# Mutating a nanobody against a phospholipid transport protein

The target is the phospholipid transport system transporter-binding protein from Undibacterium.

Target sequence: MYTVTGELSHDNANAVVAAGLSAIAAGQSAFDLSALTKIDSSAVAVMIAWQRQAIQKGVQLQFSGYSASLLSLLALYGLNEQFQLHTPERH

Starting nanobody, numbered sequentially along its chain: QVQLVETGGGLVQPGGSLRLSCTASGFTLSSEILTWYRQAPGKQRELVAVIPGEENGPNYTDSVRGRFTISRDNTKNMVYLQMNSLKPEDTAVYYCNVISDNSWGQGTQVTVSS

This is the structural model for those sequences.
């Protein structure tokens, strides 16, 4: 599982993209978003970039630990069904 | 070295149209994820449109869907934002960006006012 850290904002989007692309290249497919400290609309573009690379490698990404804010952003761009969003297991 | 230059902004009346252009140098746009952002006074810079590649359709923020169209011309290494049915709420500085790069141009001012 790959833990995404730091801010996911327009000032930092390129670094976040690059780190996730490296994780996909290393065979990681489960992305934990719970450690992100700030999210803005650039998160949409970042997730699209990761998904594009994953598709090219034949990998299905799974996302967990996402916030309600991220879900709202994905819905604003019509992408709420384009990603595999994994909720934590319950009893 | 990536350089991005935005042009095409201006003053228009509500309901008007503008076409923004972004010229890239230092790399080829054809494989890049291209975006337009905007920043209104006192607000955070927000993603307006993204075009993920040649085979994937673009995505837009809800407030501009149906009015704005992002496109690319790989032969000219340019990206465009066609803005129709402009509203005063669209007033902002518009920036193009390549997601793989942290370079930002000066942007182009769009002002929608009667």
């Amino acid at each position: 599982m790959y833990t995404v850290t730091g801010e996911l904002s327009h000032d930092n989007a390129n670094a976040v993209v690059a780190a996730g692309l490296s994780a996909i290249a290393a065979g990681q497919s489960a992305f934990d978003l719970s450690a992100l400290t700030k999210i803005d609309s650039s998160a949409v573009a970042v997730m699209i970039a990761w998904q594009r690379q994953a598709i090219q490698k034949g990998v299905q990404l799974q996302f967990s630990g996402y916030s309600a804010s991220l879900l709202s952003l994905l819905a604003l761009y019509g992408l709420n069904e384009q990603f595999q969003l994994h909720t934590p297991e319950r009893h | 070295q990536v350089q991005l230059v935005e042009t095409g902004g201006g003053l228009v009346q509500p309901g008007g149209s503008l076409r923004l252009s972004c010229t890239a140098s230092g790399f080829t746009l054809s494989s890049e994820i291209l975006t337009w952002y905007r920043q209104a006074p006192g607000k955070q810079r927000e993603l307006v449109a993204v075009i993920p590649g040649e085979e994937n359709g673009p995505n837009y923020t809800d407030s501009v869907r149906g009015r704005f169209t992002i496109s690319r011309d790989n032969t000219k290494n340019m990206v465009y934002l066609q803005m129709n049915s402009l509203k005063p709420e669209d007033t902002a500085v518009y920036y193009c960006n390549v997601i793989s790069d942290n370079s930002w141009g000066q942007g182009t001012q769009v002002t929608v006012s009667s």

All structures and binding outcomes here are computed, and none has been measured.

## Step 1: S100V

Suppose the binder's CDR3 carried S100V. Would it bind the target more poorly?

Prediction: Yes, far more poorly. S100 only grazes target N14, yet with valine the binder cannot be reliably placed on the target. The branched side chain may disturb the loop, though the contacts cannot confirm this. The starting design remains the parent, on which the next mutation is made.

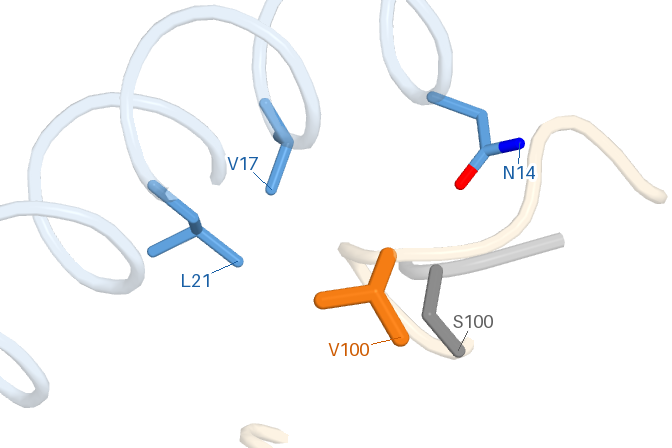
S100V near target N14, V17 and L21, with the old side chain gray, the new one orange and target residues blue. Here and below, any dashes link polar atoms that lie close in one sampled model; the text counts only contacts that most of the models share.

## Step 2: D101Q

Is D101Q, one position further along CDR3, likely to strengthen binding?

Prediction: No, it is probably neutral. Aspartate and glutamine both just brush target N14, suggesting that the negative charge contributes little. The parent keeps D101.

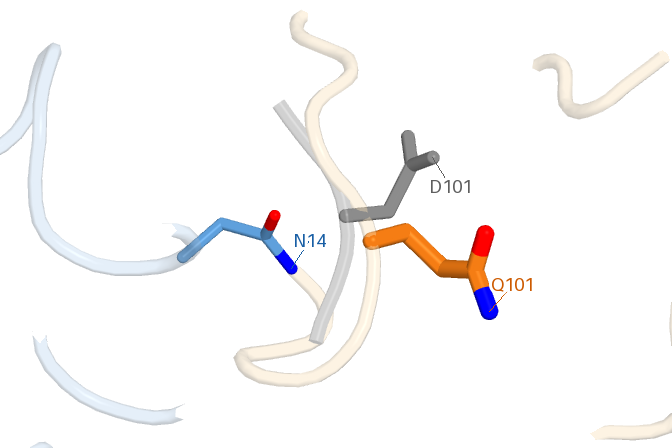
D101Q beside target N14.

## Step 3: D101W

Assume D101W were introduced instead. Is binding expected to drop?

Prediction: No, it should stay level. Even the large indole ring hardly reaches target N14. Binder Y37 gains a hydrogen bond to target S42, with no evident benefit. The parent is unchanged.

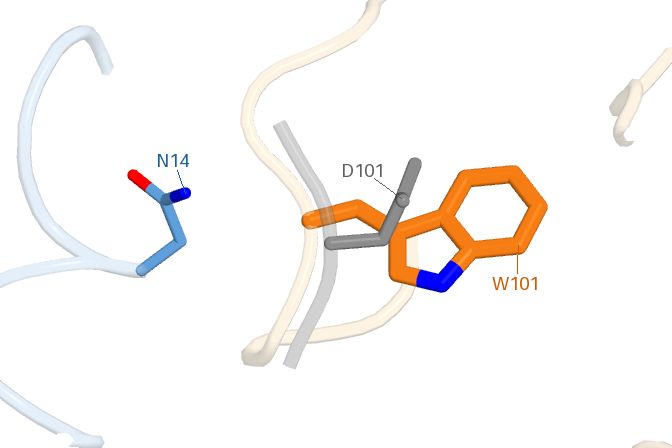
D101W beside target N14.

## Step 4: P52A

If P52A were made in CDR2, would you call the result a stronger or weaker binder?

Prediction: Stronger. Proline rests against target I48 and makes a backbone hydrogen bond to target R52. Alanine keeps only the hydrogen bond, so the contacts do not explain the gain. Removing proline's ring may let the loop settle more comfortably. P52A is carried forward.

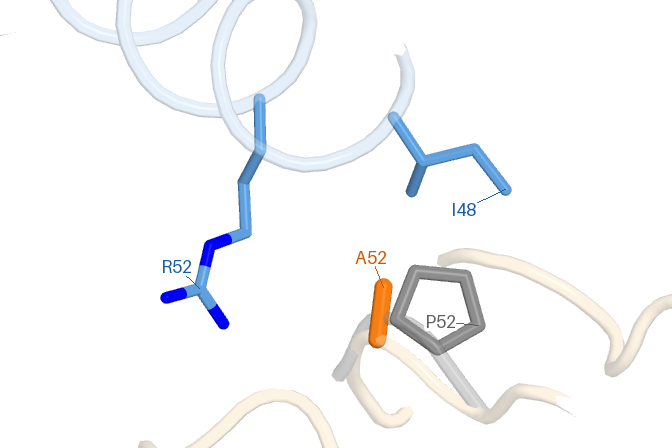
P52A with target I48 and R52.

## Step 5: P58T and D101N

How would binding shift if the binder took on P58T in CDR2 and D101N in CDR3?

Prediction: It would likely weaken sharply. P58 has no consistent contact with the target and D101 only skims target N14, but the double mutant has no dependable binding pose. The earlier tolerance at 101 casts suspicion on P58T, perhaps through loop shape, although neither mutation is tested alone. Both are dropped.

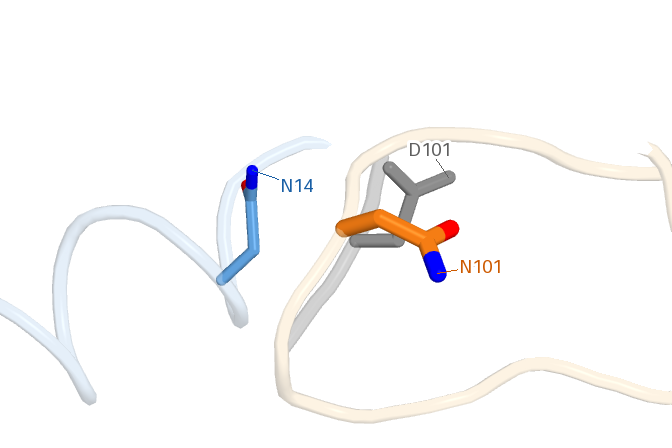
D101N near target N14, with the variant laid onto the parent's pose.

## Step 6: N59V

Suppose N59V were present in CDR2. Would this become a poorer binder?

Prediction: No, a far better one. Asparagine hydrogen-bonds to the backbone of target Y77 and lies against target L79. Valine gives up that bond and nestles among target I48, Y77 and L79. This patch is largely hydrophobic, so covering it with a nonpolar side chain probably outweighs the lost polar interaction. N59V joins P52A in the parent.

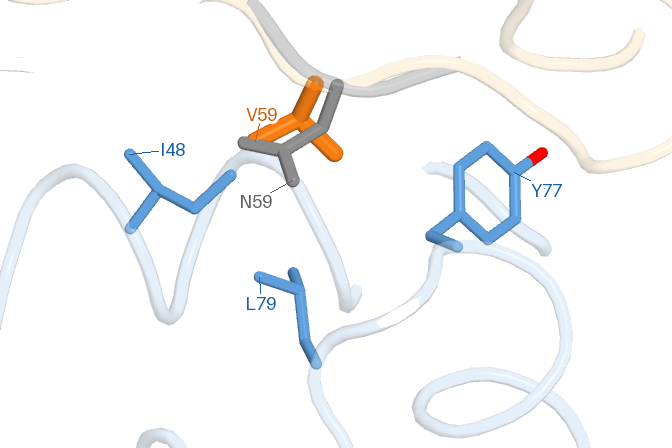
N59V with target I48, Y77 and L79.

## Step 7: S31H and I99T

Are S31H in CDR1 and I99T in CDR3 likely to strengthen binding?

Prediction: No, they probably weaken it greatly. H31 preserves the backbone hydrogen bond to target R52. I99 contacts target V17 and A45, whereas the smaller, more polar threonine reaches only A45. Binder Y37 and W104 also lose their packing against target H10. Reduced nonpolar contact is a plausible cause, but the two mutations' effects cannot be separated. Neither is kept.

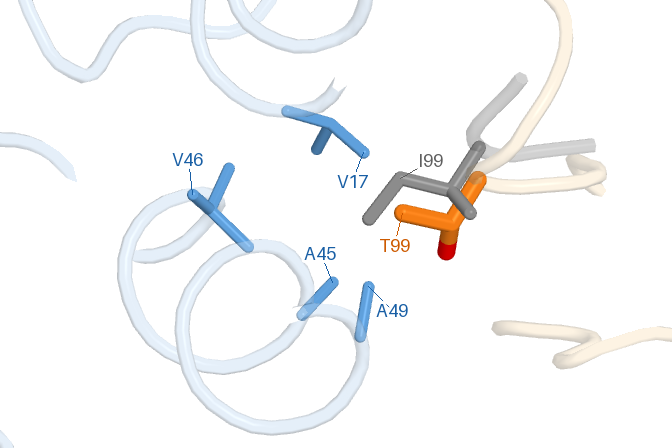
I99T with target V17, A45, V46 and A49.

## Step 8: I33L

Assume I33L were introduced in CDR1. Is binding predicted to fall?

Prediction: No, it stays about level. In this parent, isoleucine touches target A49 and R52. Leucine touches target I48 and A49, while binder A52 picks up packing against target R52. These similarly hydrophobic side chains seem to cover the helix equally well. I33 stays.

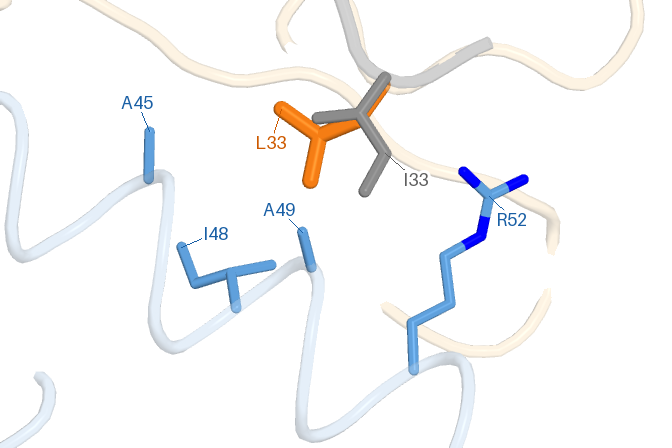
I33L with target A45, I48, A49 and R52.

## Step 9: S31Y and S100Q

With S31Y in CDR1 and S100Q in CDR3, would you call the binder stronger or weaker?

Prediction: Weaker. Tyrosine adds nothing to the backbone hydrogen bond with target R52. Glutamine extends serine's faint contact with target N14 to V17 and R52, without engaging them firmly. Binder I99 shifts from target V17 to A13, and binder Y37 trades packing for a hydrogen bond at target S42. The longer residue at 100 may displace its neighbor, though S31Y could also contribute. The parent stands.

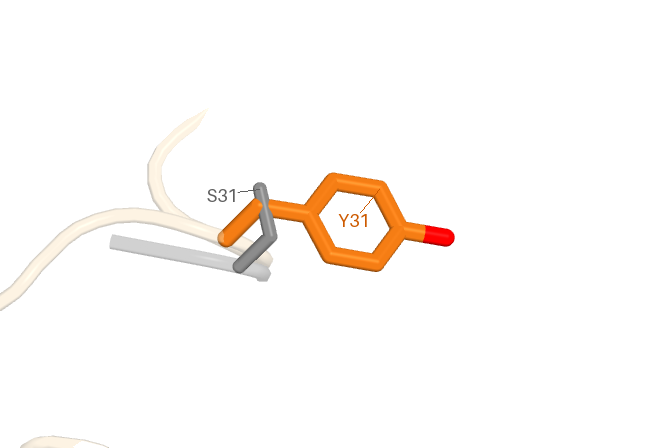
S31Y, with no target residue close enough to be drawn.

## Step 10: D101Q

How would binding shift if the parent, now carrying P52A and N59V, took on D101Q?

Prediction: It would probably not shift. Either side chain again makes only glancing contact with target N14, so the CDR2 mutations appear to leave this position peripheral. D101 is retained.

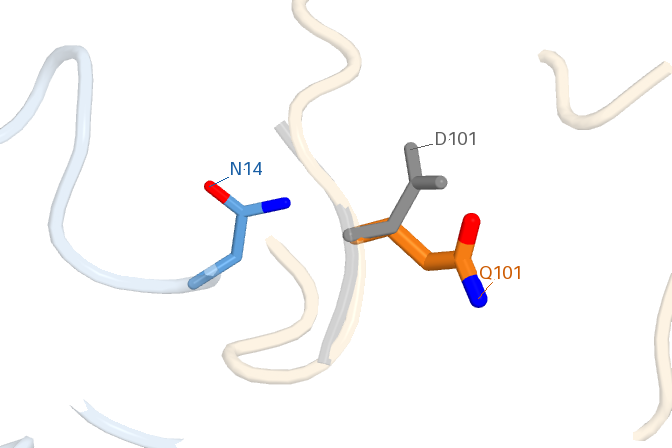
D101Q next to target N14.

## Step 11: A52E and N102G

Suppose A52E in CDR2 and N102G in CDR3 were both present. Would binding be poorer?

Prediction: No, it would be better. Glutamate keeps the backbone hydrogen bond to target R52 and adds packing against target I48. Its charge might complement that arginine, but no salt bridge is seen. N102 rests against target N14, which glycine scarcely touches, and binder Y37 loses contact with target H10. The gain could come from the new packing, a more adaptable CDR3, or both. The pair is carried forward.

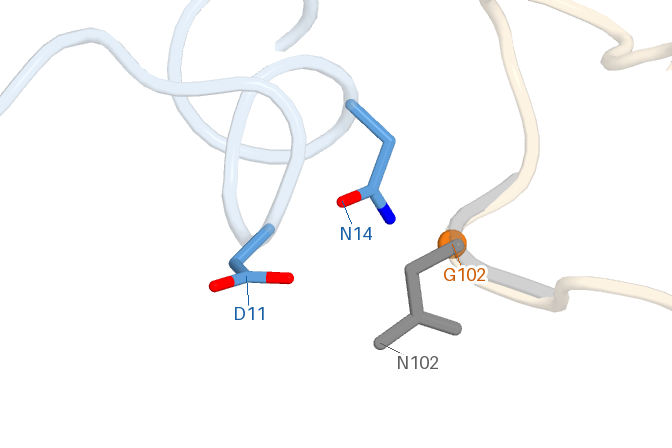
N102G with target D11 and N14.

## Step 12: S100A

Is S100A in CDR3 likely to strengthen binding?

Prediction: No, it is probably neutral. Alanine grazes target N14 as serine does, and binder I99 loses contact with target A49 at no clear cost. The serine hydroxyl appears dispensable. The parent keeps S100.

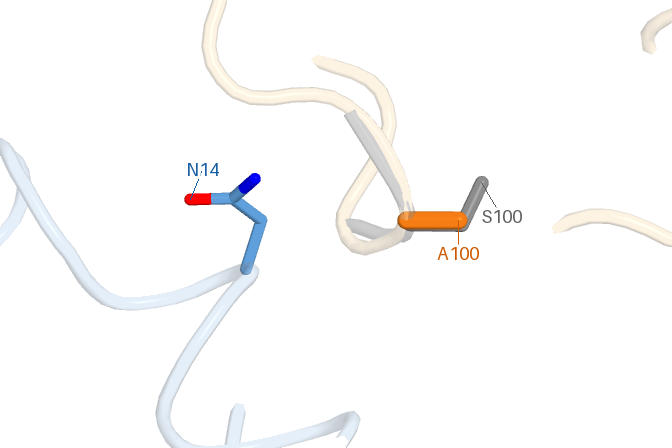
S100A beside target N14.

## Step 13: S100G

Assume S100G were introduced instead. Is binding expected to drop?

Prediction: Yes, it is expected to drop. Glycine replaces serine's light touch on target N14 with a backbone hydrogen bond, but binder V59 loses its packing against target I48. Added flexibility may cost more than the bond returns. Taken with valine and alanine, this suggests that position 100 needs a side chain, but a small one. S100 stays.

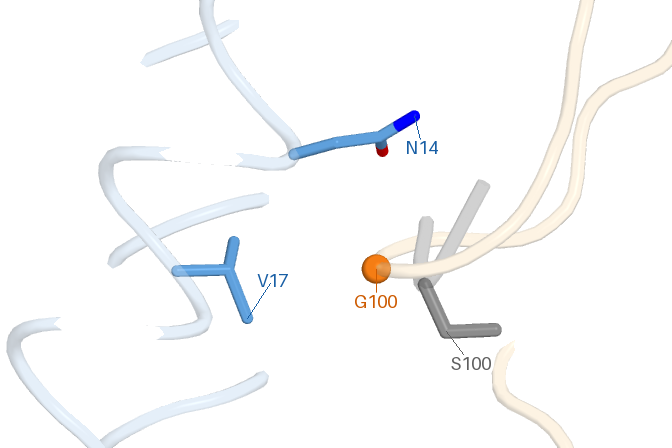
S100G with target N14 and V17.

## Step 14: I99V and S100G

If I99V and S100G were made together in CDR3, would the binder be stronger or weaker?

Prediction: Weaker. Isoleucine spans target V17, A45 and A49, while the shorter valine holds only A45. G100 merely brushes target N14 and V17, and binder L47 loses contact with target A45. Because S100G is already unfavorable alone, the decline cannot be pinned on valine. Both mutations are discarded.

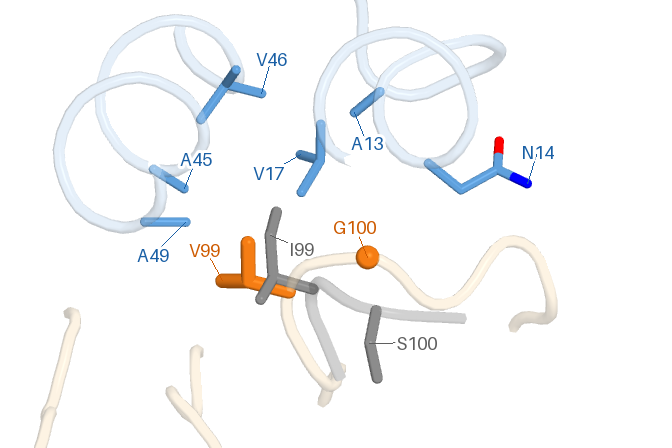
I99V and S100G with target A13, N14, V17, A45, V46 and A49.

## Step 15: V50H

How would binding shift if CDR2 took on V50H?

Prediction: It would likely weaken severely. Valine sits against target I48, and with histidine no convincing bound arrangement emerges. A larger, more polar ring probably fits this hydrophobic spot badly. V50 is retained.

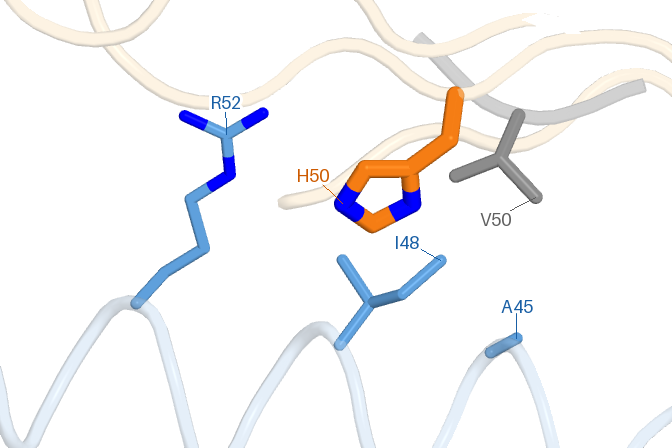
V50H with target A45, I48 and R52.

## Step 16: G102F

Suppose G102F were present in CDR3. Would this become a poorer binder?

Prediction: Yes, a far poorer one. Where glycine hardly meets target N14, phenylalanine presses against target A13 and N14 and makes a backbone hydrogen bond to the latter. However, binder I99 exchanges target V17 for V46, and binder L47 loses target A45. Accommodating the ring may distort the surrounding packing enough to outweigh its own contacts. The parent keeps G102.

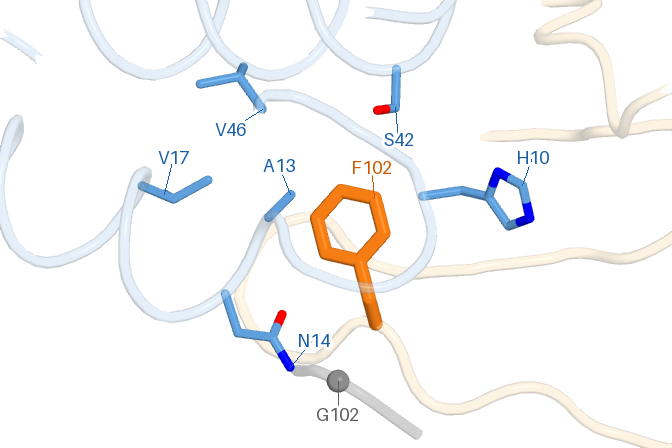
G102F with target H10, A13, N14, V17, S42 and V46.

## Step 17: D101E

Is D101E in CDR3 likely to strengthen binding?

Prediction: No, it is probably neutral. Glutamate carries the same charge on a longer side chain, yet still only skims target N14. The parent is unchanged.

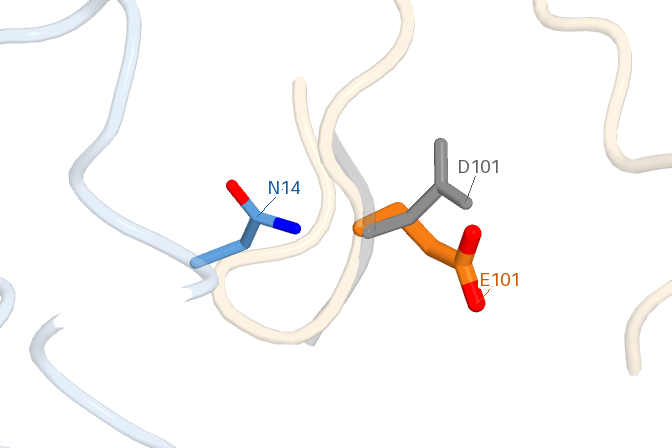
D101E beside target N14.

## The design with P52E, N59V and N102G

The best design overall carries P52E (by way of alanine), N59V and N102G. It is predicted to bind far better than the starting nanobody, and its interface is modelled with confidence.

Final sequence: QVQLVETGGGLVQPGGSLRLSCTASGFTLSSEILTWYRQAPGKQRELVAVIEGEENGPVYTDSVRGRFTISRDNTKNMVYLQMNSLKPEDTAVYYCNVISDGSWGQGTQVTVSS

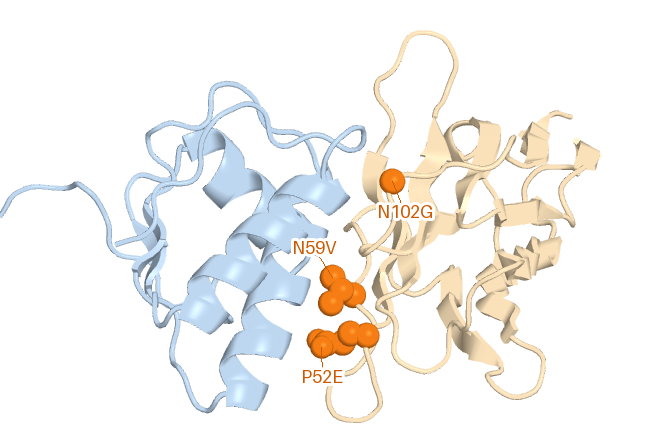
The final complex, with the target pale blue, the binder pale orange and side chains that differ from the start as orange spheres.

## What this target wants from a binder

The predictions favor nonpolar coverage of target I48 and its surroundings. Binder I33, V50 and V59 all meet that residue, and valine at 59, which also reaches target Y77 and L79, gives the clearest gain from a single mutation. Leucine serves about as well at 33. Binder I99 bridges target V17, A45 and A49; shorter replacements cover less, though they are tested only in pairs.

Framework residues, none of them mutated here, carry much of the remaining modelled interface. Binder L47 lies against target S41, V44, A45 and Y77. Binder R45 and W104 contact target H10, binder Y37 meets target S42, and binder T61, D62 and R65 engage the target's L76–Y77 stretch.

In the loops, binder positions 31 and 52 make backbone hydrogen bonds to target R52. The predictions favor alanine over proline at binder position 52, and glutamate further still when paired with G102. They favor serine or alanine at 100, while 101 accepts aspartate, glutamate, glutamine or tryptophan. They disfavor histidine at 50, valine or glycine at 100, phenylalanine at 102 and, less certainly, replacing P58.